The starting design is a 116-residue nanobody directed at small ribosomal subunit protein bS6 from Alphaproteobacteria.

Target: MALYEHTFIARQDLSTAQAEGLIEHFQQVLTDNGGSVSDTEYWGLKTMAYKINKNRKGHYAYMRSDAPSAAVQEMERLMRLHDDVMRVLTVRVDEHEEGPSAVIQAKNARDERGPRRDRGPRRD

Starting binder: QVQLQESGGGLVQAGGSLRLSCAASGNTSGILQMGWYRQAPGKEREFVAGIFGEYPEYADSVKGRFTISRDNAKNTVYLQMNSLKPEDTAVYYCAADNAVYDELYWGQGTQVTVSS

Computed backbone of the complex, before any changes:
Amino acid sequence: MALYEHTFIARQDLSTAQAEGLIEHFQQVLTDNGGSVSDTEYWGLKTMAYKINKNRKGHYAYMRSDAPSAAVQEMERLMRLHDDVMRVLTVRVDEHEEGPSAVIQAKNARDERGPRRDRGPRRD
Amino acid sequence: QVQLQESGGGLVQAGGSLRLSCAASGNTSGILQMGWYRQAPGKEREFVAGIFGEYPEYADSVKGRFTISRDNAKNTVYLQMNSLKPEDTAVYYCAADNAVYDELYWGQGTQVTVSS
Repeated sequence: MALYEHTFIARQDLSTAQAEGLIEHFQQVLTDNGGSVSDTEYWGLKTMAYKINKNRKGHYAYMRSDAPSAAVQEMERLMRLHDDVMRVLTVRVDEHEEGPSAVIQAKNARDERGPRRDRGPRRD
Repeated sequence: QVQLQESGGGLVQAGGSLRLSCAASGNTSGILQMGWYRQAPGKEREFVAGIFGEYPEYADSVKGRFTISRDNAKNTVYLQMNSLKPEDTAVYYCAADNAVYDELYWGQGTQVTVSS
């Protein structure tokens, strides 16, 4: 058993609901193979730095897991075979952070207007 | 907010080698793909090589001659360019995605000149 973070990219032609369905599917693969998934995030349909199979954009998805290496290997094997999954990245970590990933935190900070501060106009 | 800094460009004779580096700084947690493009004078910017995790991708014109690698701890991507040809002469740009924004980050570019 070890702690992992997983990121995958799905083909651009999927709907958001289909991309979220892939997250649920691969959660189930991990749990069926003796792992657990503590968090999932859908990061959106994003412009990629380069094309993959003629896709310029991809659906980015994220999961945190506590799983045997065999469960992770099986999930990655199935991801590589899945027609809708273009790339997968798994990173072993020492601990999971609580709450949203740094990506979601940065997105939330970007979307918020700053507190009313007596700086110049927004200016400002 | 991500800054990309290229280094390693220069003048080299045909058949020679160069190694380009691109270091990412700032808010790098949203970067998953990094790669290299190049633009010769009067030409469109073209893809050279990219990497996601351990998945490299190459343009056909550079396969077998160029190798991309990445050091995630340093948020740095490398392009080892071997067997250089005059047609490899271009400004080489580092690129990175951004999971927070629907935009790409680009470096300022580094000149590679291959003389015959």

Numbering runs sequentially along each chain, with no antibody scheme. All structures and binding effects here come from computation, not measurement.

The binder's CDR2 lies against the target's strands around I9 and R87 to L89. CDR1 covers target W43 and Y60 and, with the framework, meets the target loop from M48 to Y50. CDR3 reaches from target K46 and T47 to the helix bearing V103 and R110. The baseline is always the best design so far, beginning with this one.

## Mutant 1: F52W/Y55F/D102S

Problem: Binder F52 rests on target I9 and R87 to L89, while Y55 and D102 hydrogen-bond to target R80 and T47, respectively. Is predicted binding diminished in F52W/Y55F/D102S?

Solution: Yes, diminished. W52 keeps the old contacts, but F55 and S102 lose their hydrogen bonds and hardly reach the target. Those losses may be responsible, though no single edit can be blamed.

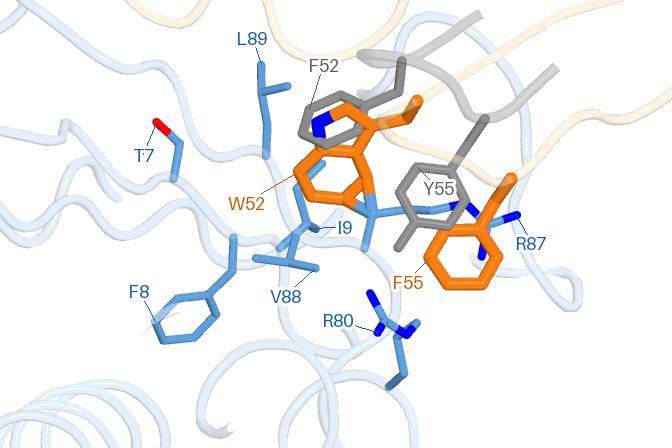
F52W and Y55F near target I9, R80 and R87, with old side chains gray, new ones orange and target residues blue. In every panel, a dashed line is a polar contact in that particular model; only those that persist from model to model count as bonds in the text.

## Mutant 2: A99V

Problem: Binder A99 touches target W43 and V103, and its backbone bonds to K46. Does A99V enhance predicted binding?

Solution: Yes, it does, and this becomes the baseline. Valine keeps those contacts and adds packing against target K46 and Y60. Its two extra methyl groups probably fill space beside the aromatic rings.

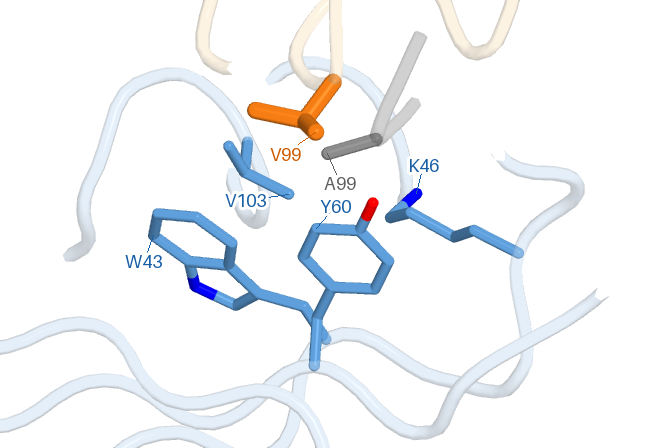
A99V among target W43, K46, Y60 and V103.

## Mutant 3: L104R

Problem: Binder L104, in CDR3, leans on target A49. Rank L104R against the baseline: which is predicted to bind more strongly?

Solution: The baseline, by far. Arginine bonds to the backbone of target A49, but binder Q33 loses packing on target M48 and Y50, and binder F52 loses its backbone bond to Y50. That disturbance seems to outweigh the new bond.

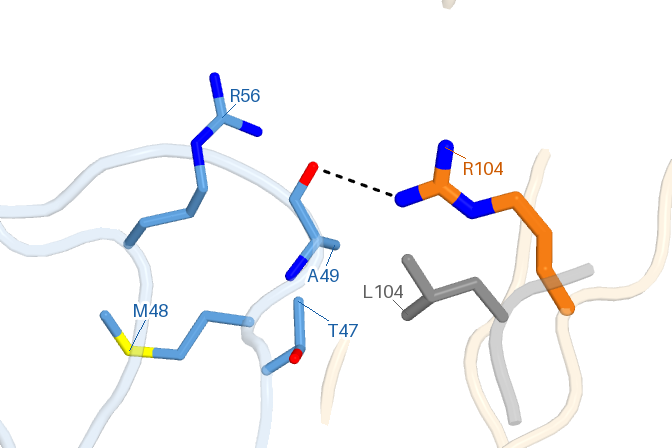
L104R beside target T47, A49 and R56.

## Mutant 4: D97F

Problem: Binder D97, in CDR3, now only grazes target A49 and Y60. Suppose D97F were present. Would we expect a poorer binder?

Solution: Yes, a poorer one. The ring lies against target K46, T47 and A49, but binder L32 loses touch with target Y60. A bulky nonpolar group may fit badly among the backbone and hydroxyl groups here.

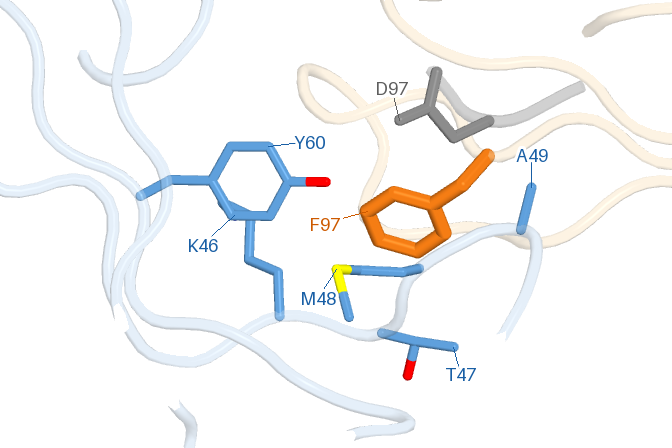
D97F near target K46, T47, A49 and Y60.

## Mutant 5: V100A

Problem: Binder V100 touches A102 on the target's helix, and its backbone bonds to R110. Assume V100A were introduced. Is binding predicted to drop?

Solution: No, it is predicted to stay level, and the baseline stands. Alanine contacts target V103 instead, suggesting that valine's extra bulk is dispensable.

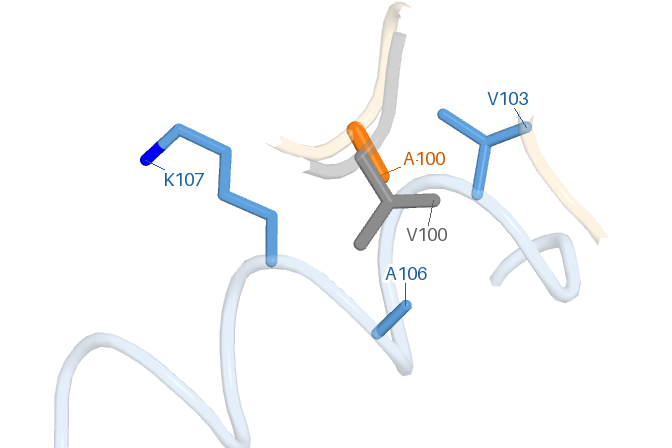
V100A near target V103, A106 and K107, with the old binder laid onto the new pose.

## Mutant 6: F52Y

Problem: Binder F52 sits on target I9, R87 and L89. Is modelled binding diminished in F52Y?

Solution: Yes, diminished. Tyrosine keeps the same partners, so the contacts do not explain the result. One possibility is the cost of burying a hydroxyl against a largely nonpolar patch.

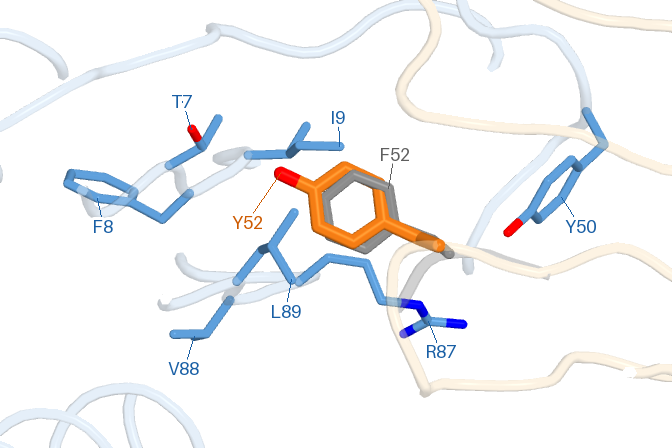
F52Y against target I9, R87 and L89.

## Mutant 7: Y55W/D97N/V100A

Problem: Binder Y55 rests on target R87 and V88, D97 grazes target A49 and Y60, and V100 meets target A102 and R110. Does Y55W/D97N/V100A enhance predicted binding?

Solution: Yes, and all three edits enter the baseline. W55 lies against target R80 and R87 and bonds to the V88 backbone. N97 bonds to target Y60 and the T47 backbone, while A100 touches target V103. Indole and amide groups can both donate hydrogen bonds to backbone carbonyls, which may help. V100A alone made little difference, but this mutant cannot divide the credit.

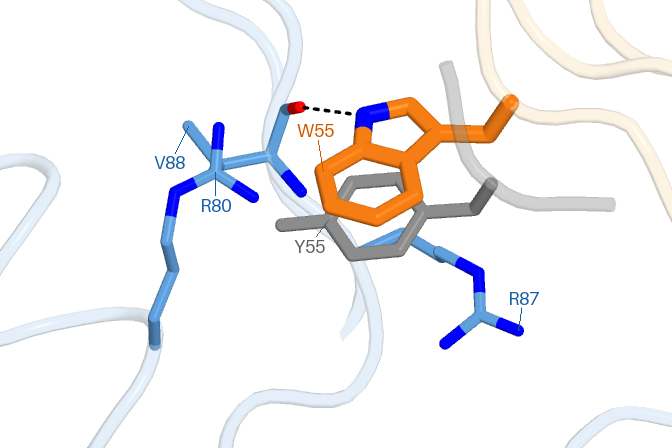
Y55W beside target R80, R87 and V88.

## Mutant 8: F52V

Problem: Binder F52 now covers target T7, I9, R87 and L89, with a backbone bond to Y50. Which is expected to bind more strongly, F52V or the baseline?

Solution: The baseline, by a wide margin. Valine gives up all these contacts and merely brushes target Y50. It is hydrophobic, but apparently too short to reach the strands.

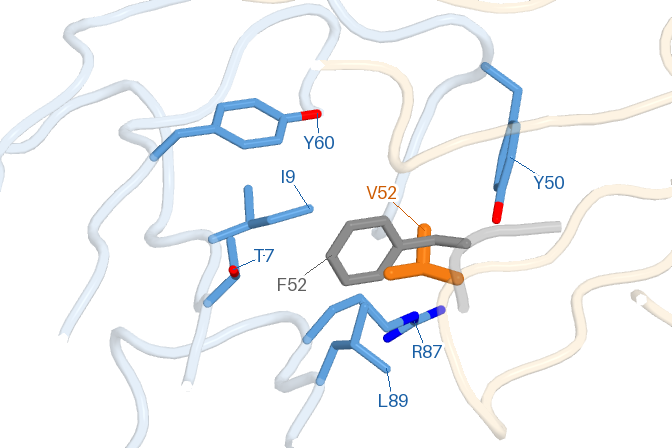
F52V near target T7, I9, Y50 and L89.

## Mutant 9: G30S/G53A/Y101K

Problem: Binder G30 and G53 skim target V103 and L89, respectively, and Y101 lies on target A106 and R110. Suppose G30S/G53A/Y101K were present. Would predicted binding be poorer?

Solution: Yes, much poorer. S30 adds little and A53 meets target L89, but K101 scarcely reaches target R110, whose salt bridge to binder E103 disappears. Lysine may be repelled by that arginine, though losing either flexible glycine could also matter.

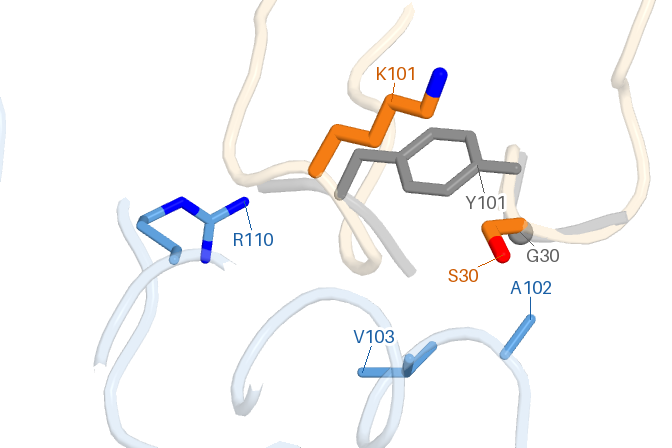
Y101K and G30S near target A102, V103 and R110, with the old binder laid onto the new pose.

## Mutant 10: L32M

Problem: Binder L32, in CDR1, contacts target W43 and Y60. Assume L32M were introduced. Is binding predicted to drop?

Solution: No, it is predicted to rise, and L32M joins the baseline. Methionine touches the same residues, while binder N97 gains contact with target M48. The flexible, unbranched chain may fit the two rings more closely.

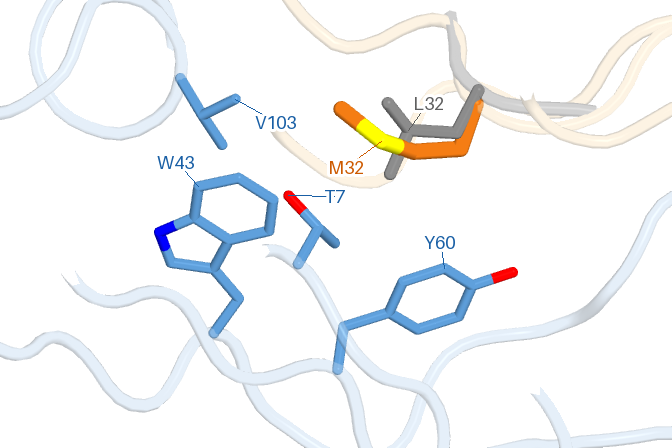
L32M beside target W43 and Y60.

## Mutant 11: N97F

Problem: Binder N97 bonds to target Y60 and the T47 backbone, and touches M48 and A49. Is computed binding diminished in N97F?

Solution: Yes, greatly. Phenylalanine meets target K46 and T47 but makes neither bond, and binder M32 loses contact with target Y60. As with D97F, the ring seems ill suited to this polar spot.

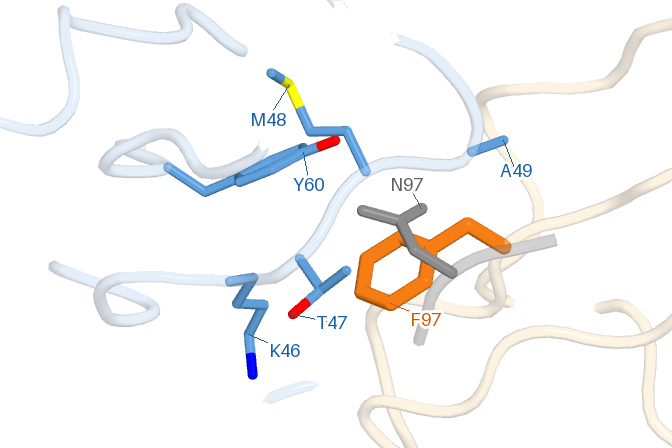
N97F near target K46, T47 and Y60.

## Mutant 12: S29A

Problem: Binder S29, in CDR1, touches target A102. Does S29A enhance predicted binding?

Solution: No, it is essentially unaltered, and the baseline keeps serine. Alanine makes the same contact, so the hydroxyl probably contributes little.

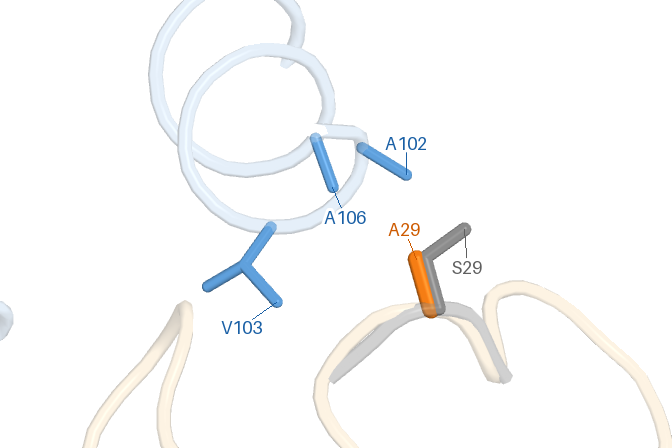
S29A beside target A102, V103 and A106.

## Mutant 13: V99P

Problem: Binder V99 nestles among target W43, K46 and Y60. Rank V99P against the baseline: which has the stronger predicted binding?

Solution: The baseline does. Proline retains contact with target W43 and Y60 and the backbone bond to K46, but no longer packs against that lysine. Its rigid ring may fill the space less well or strain CDR3.

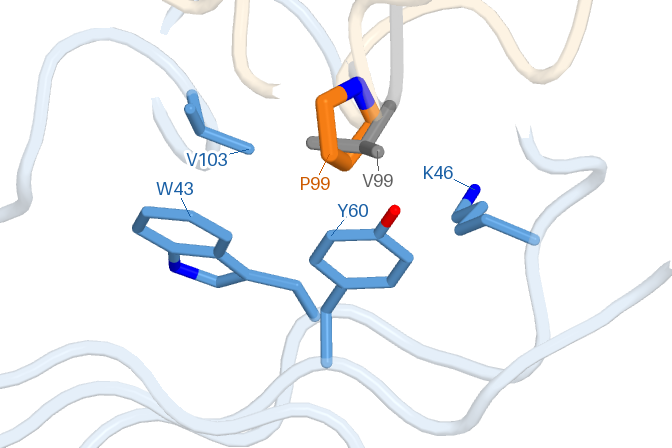
V99P among target W43, K46 and Y60.

## Mutant 14: G50Y

Problem: Binder G50, in CDR2, lies just within reach of target Y50. Suppose G50Y were present. Would we expect a poorer binder?

Solution: Yes, a far poorer one. The new ring contacts target Y50, which loses its hydrogen bonds to the backbone of binder I51 and F52. Glycine probably leaves the room that the target's tyrosine needs.

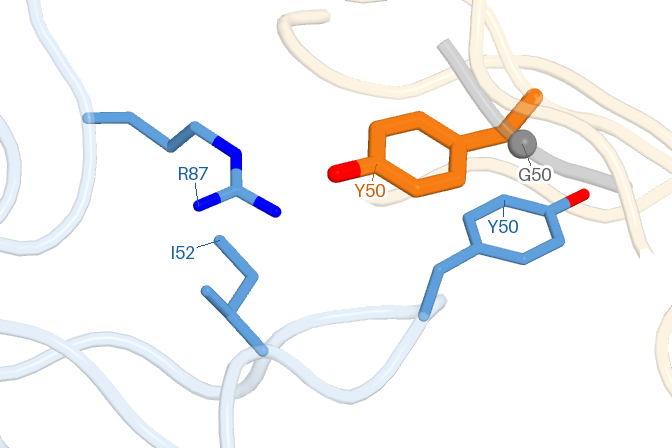
Binder G50Y near target Y50, I52 and R87.

## Mutant 15: Q33W

Problem: Binder Q33, in CDR1, lies along target M48 to Y50 and bonds to the backbone of A49 and Y50. Assume Q33W were introduced. Is binding predicted to drop?

Solution: Yes, it is predicted to drop sharply. Tryptophan still touches target A49 and Y50 but makes neither bond, and binder I51 and F52 lose their bonds to Y50. The large indole seems to unseat a loop that glutamine's slim amide holds in place.

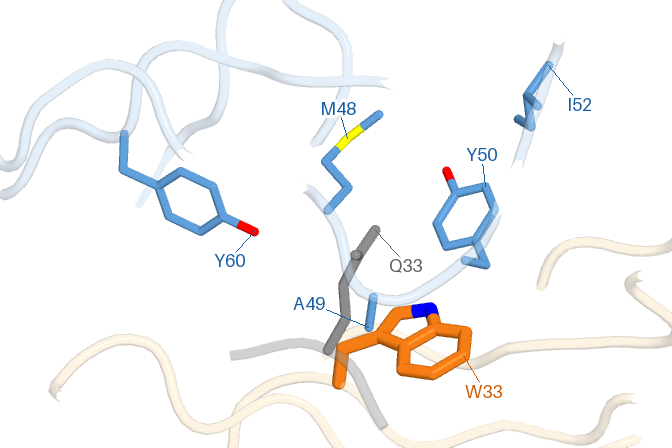
Q33W against target M48, A49 and Y50.

## Mutant 16: N97D

Problem: Binder N97 rests on target M48 and A49 and bonds to T47 and Y60. Is predicted binding diminished in N97D?

Solution: No, it is about the same, and asparagine stays. Aspartate keeps the packing and bonds to the target A49 backbone instead, so either small polar residue seems to serve. This points to Y55W as the likeliest source of the gain in mutant 7, although it is never tested alone.

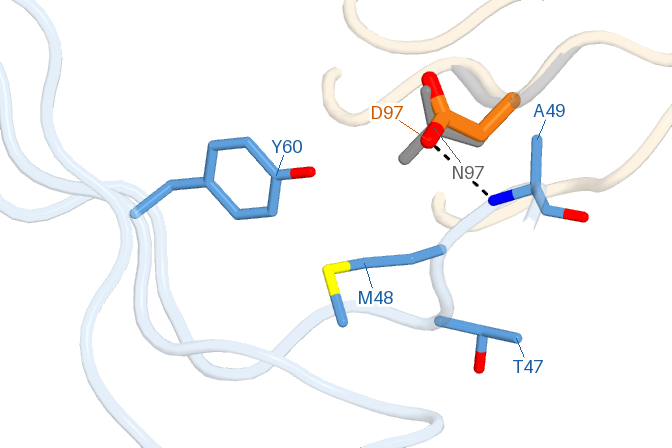
N97D near target T47, M48, A49 and Y60.

## Mutant 17: L104K

Problem: Binder L104 now touches target T47. Does L104K enhance modelled binding?

Solution: No, it is about unchanged, and leucine stays. Like arginine in mutant 3, lysine touches target A49 and bonds to its backbone, but here the contacts around target Y50 survive. Charge alone therefore seems unlikely to explain the arginine result; its broader tip or the different baseline may matter.

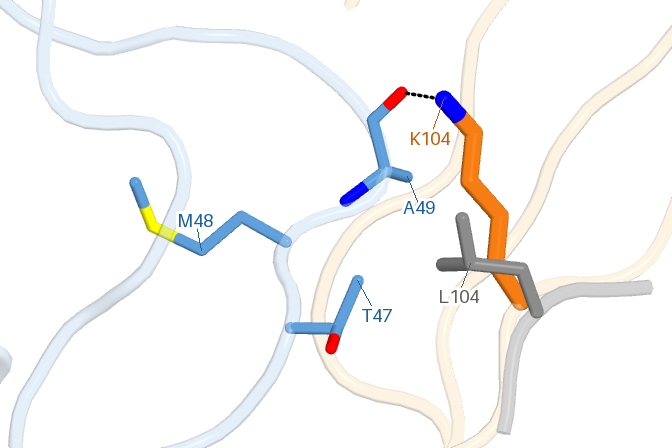
L104K beside target T47, M48 and A49.

## What the predictions favor

The best design is mutant 10, which carries L32M/Y55W/D97N/A99V/V100A and is predicted to bind far better than the start, with a confidently modelled interface.

Final binder: QVQLQESGGGLVQAGGSLRLSCAASGNTSGIMQMGWYRQAPGKEREFVAGIFGEWPEYADSVKGRFTISRDNAKNTVYLQMNSLKPEDTAVYYCAANNVAYDELYWGQGTQVTVSS

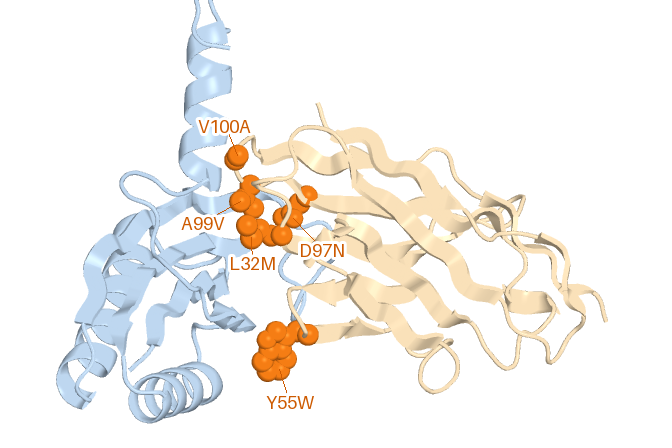
The final complex, with the target pale blue, the binder pale orange and side chains that differ from the start as orange spheres.

Against the target's strands, the predictions favor well-fitted hydrophobic side chains. Binder M32 and V99 cover target W43 and Y60, F52 covers target I9 and L89, and W55 probably helps beside target R87. Tyrosine or valine at binder position 52 and proline at 99 are disfavored.

Along target T47 to Y50, they favor hydrogen bonds and room: glutamine at binder position 33, asparagine or aspartate at 97, and glycine at 50. Aromatic replacements are best avoided at all three, as is arginine at 104. Every mutant that loses the bond between the binder's F52 backbone and target Y50 is predicted to bind far worse.

At the target's helix, binder positions 29 and 100 tolerate alanine, while keeping Y101 and E103 beside target R110 looks prudent, on less direct evidence.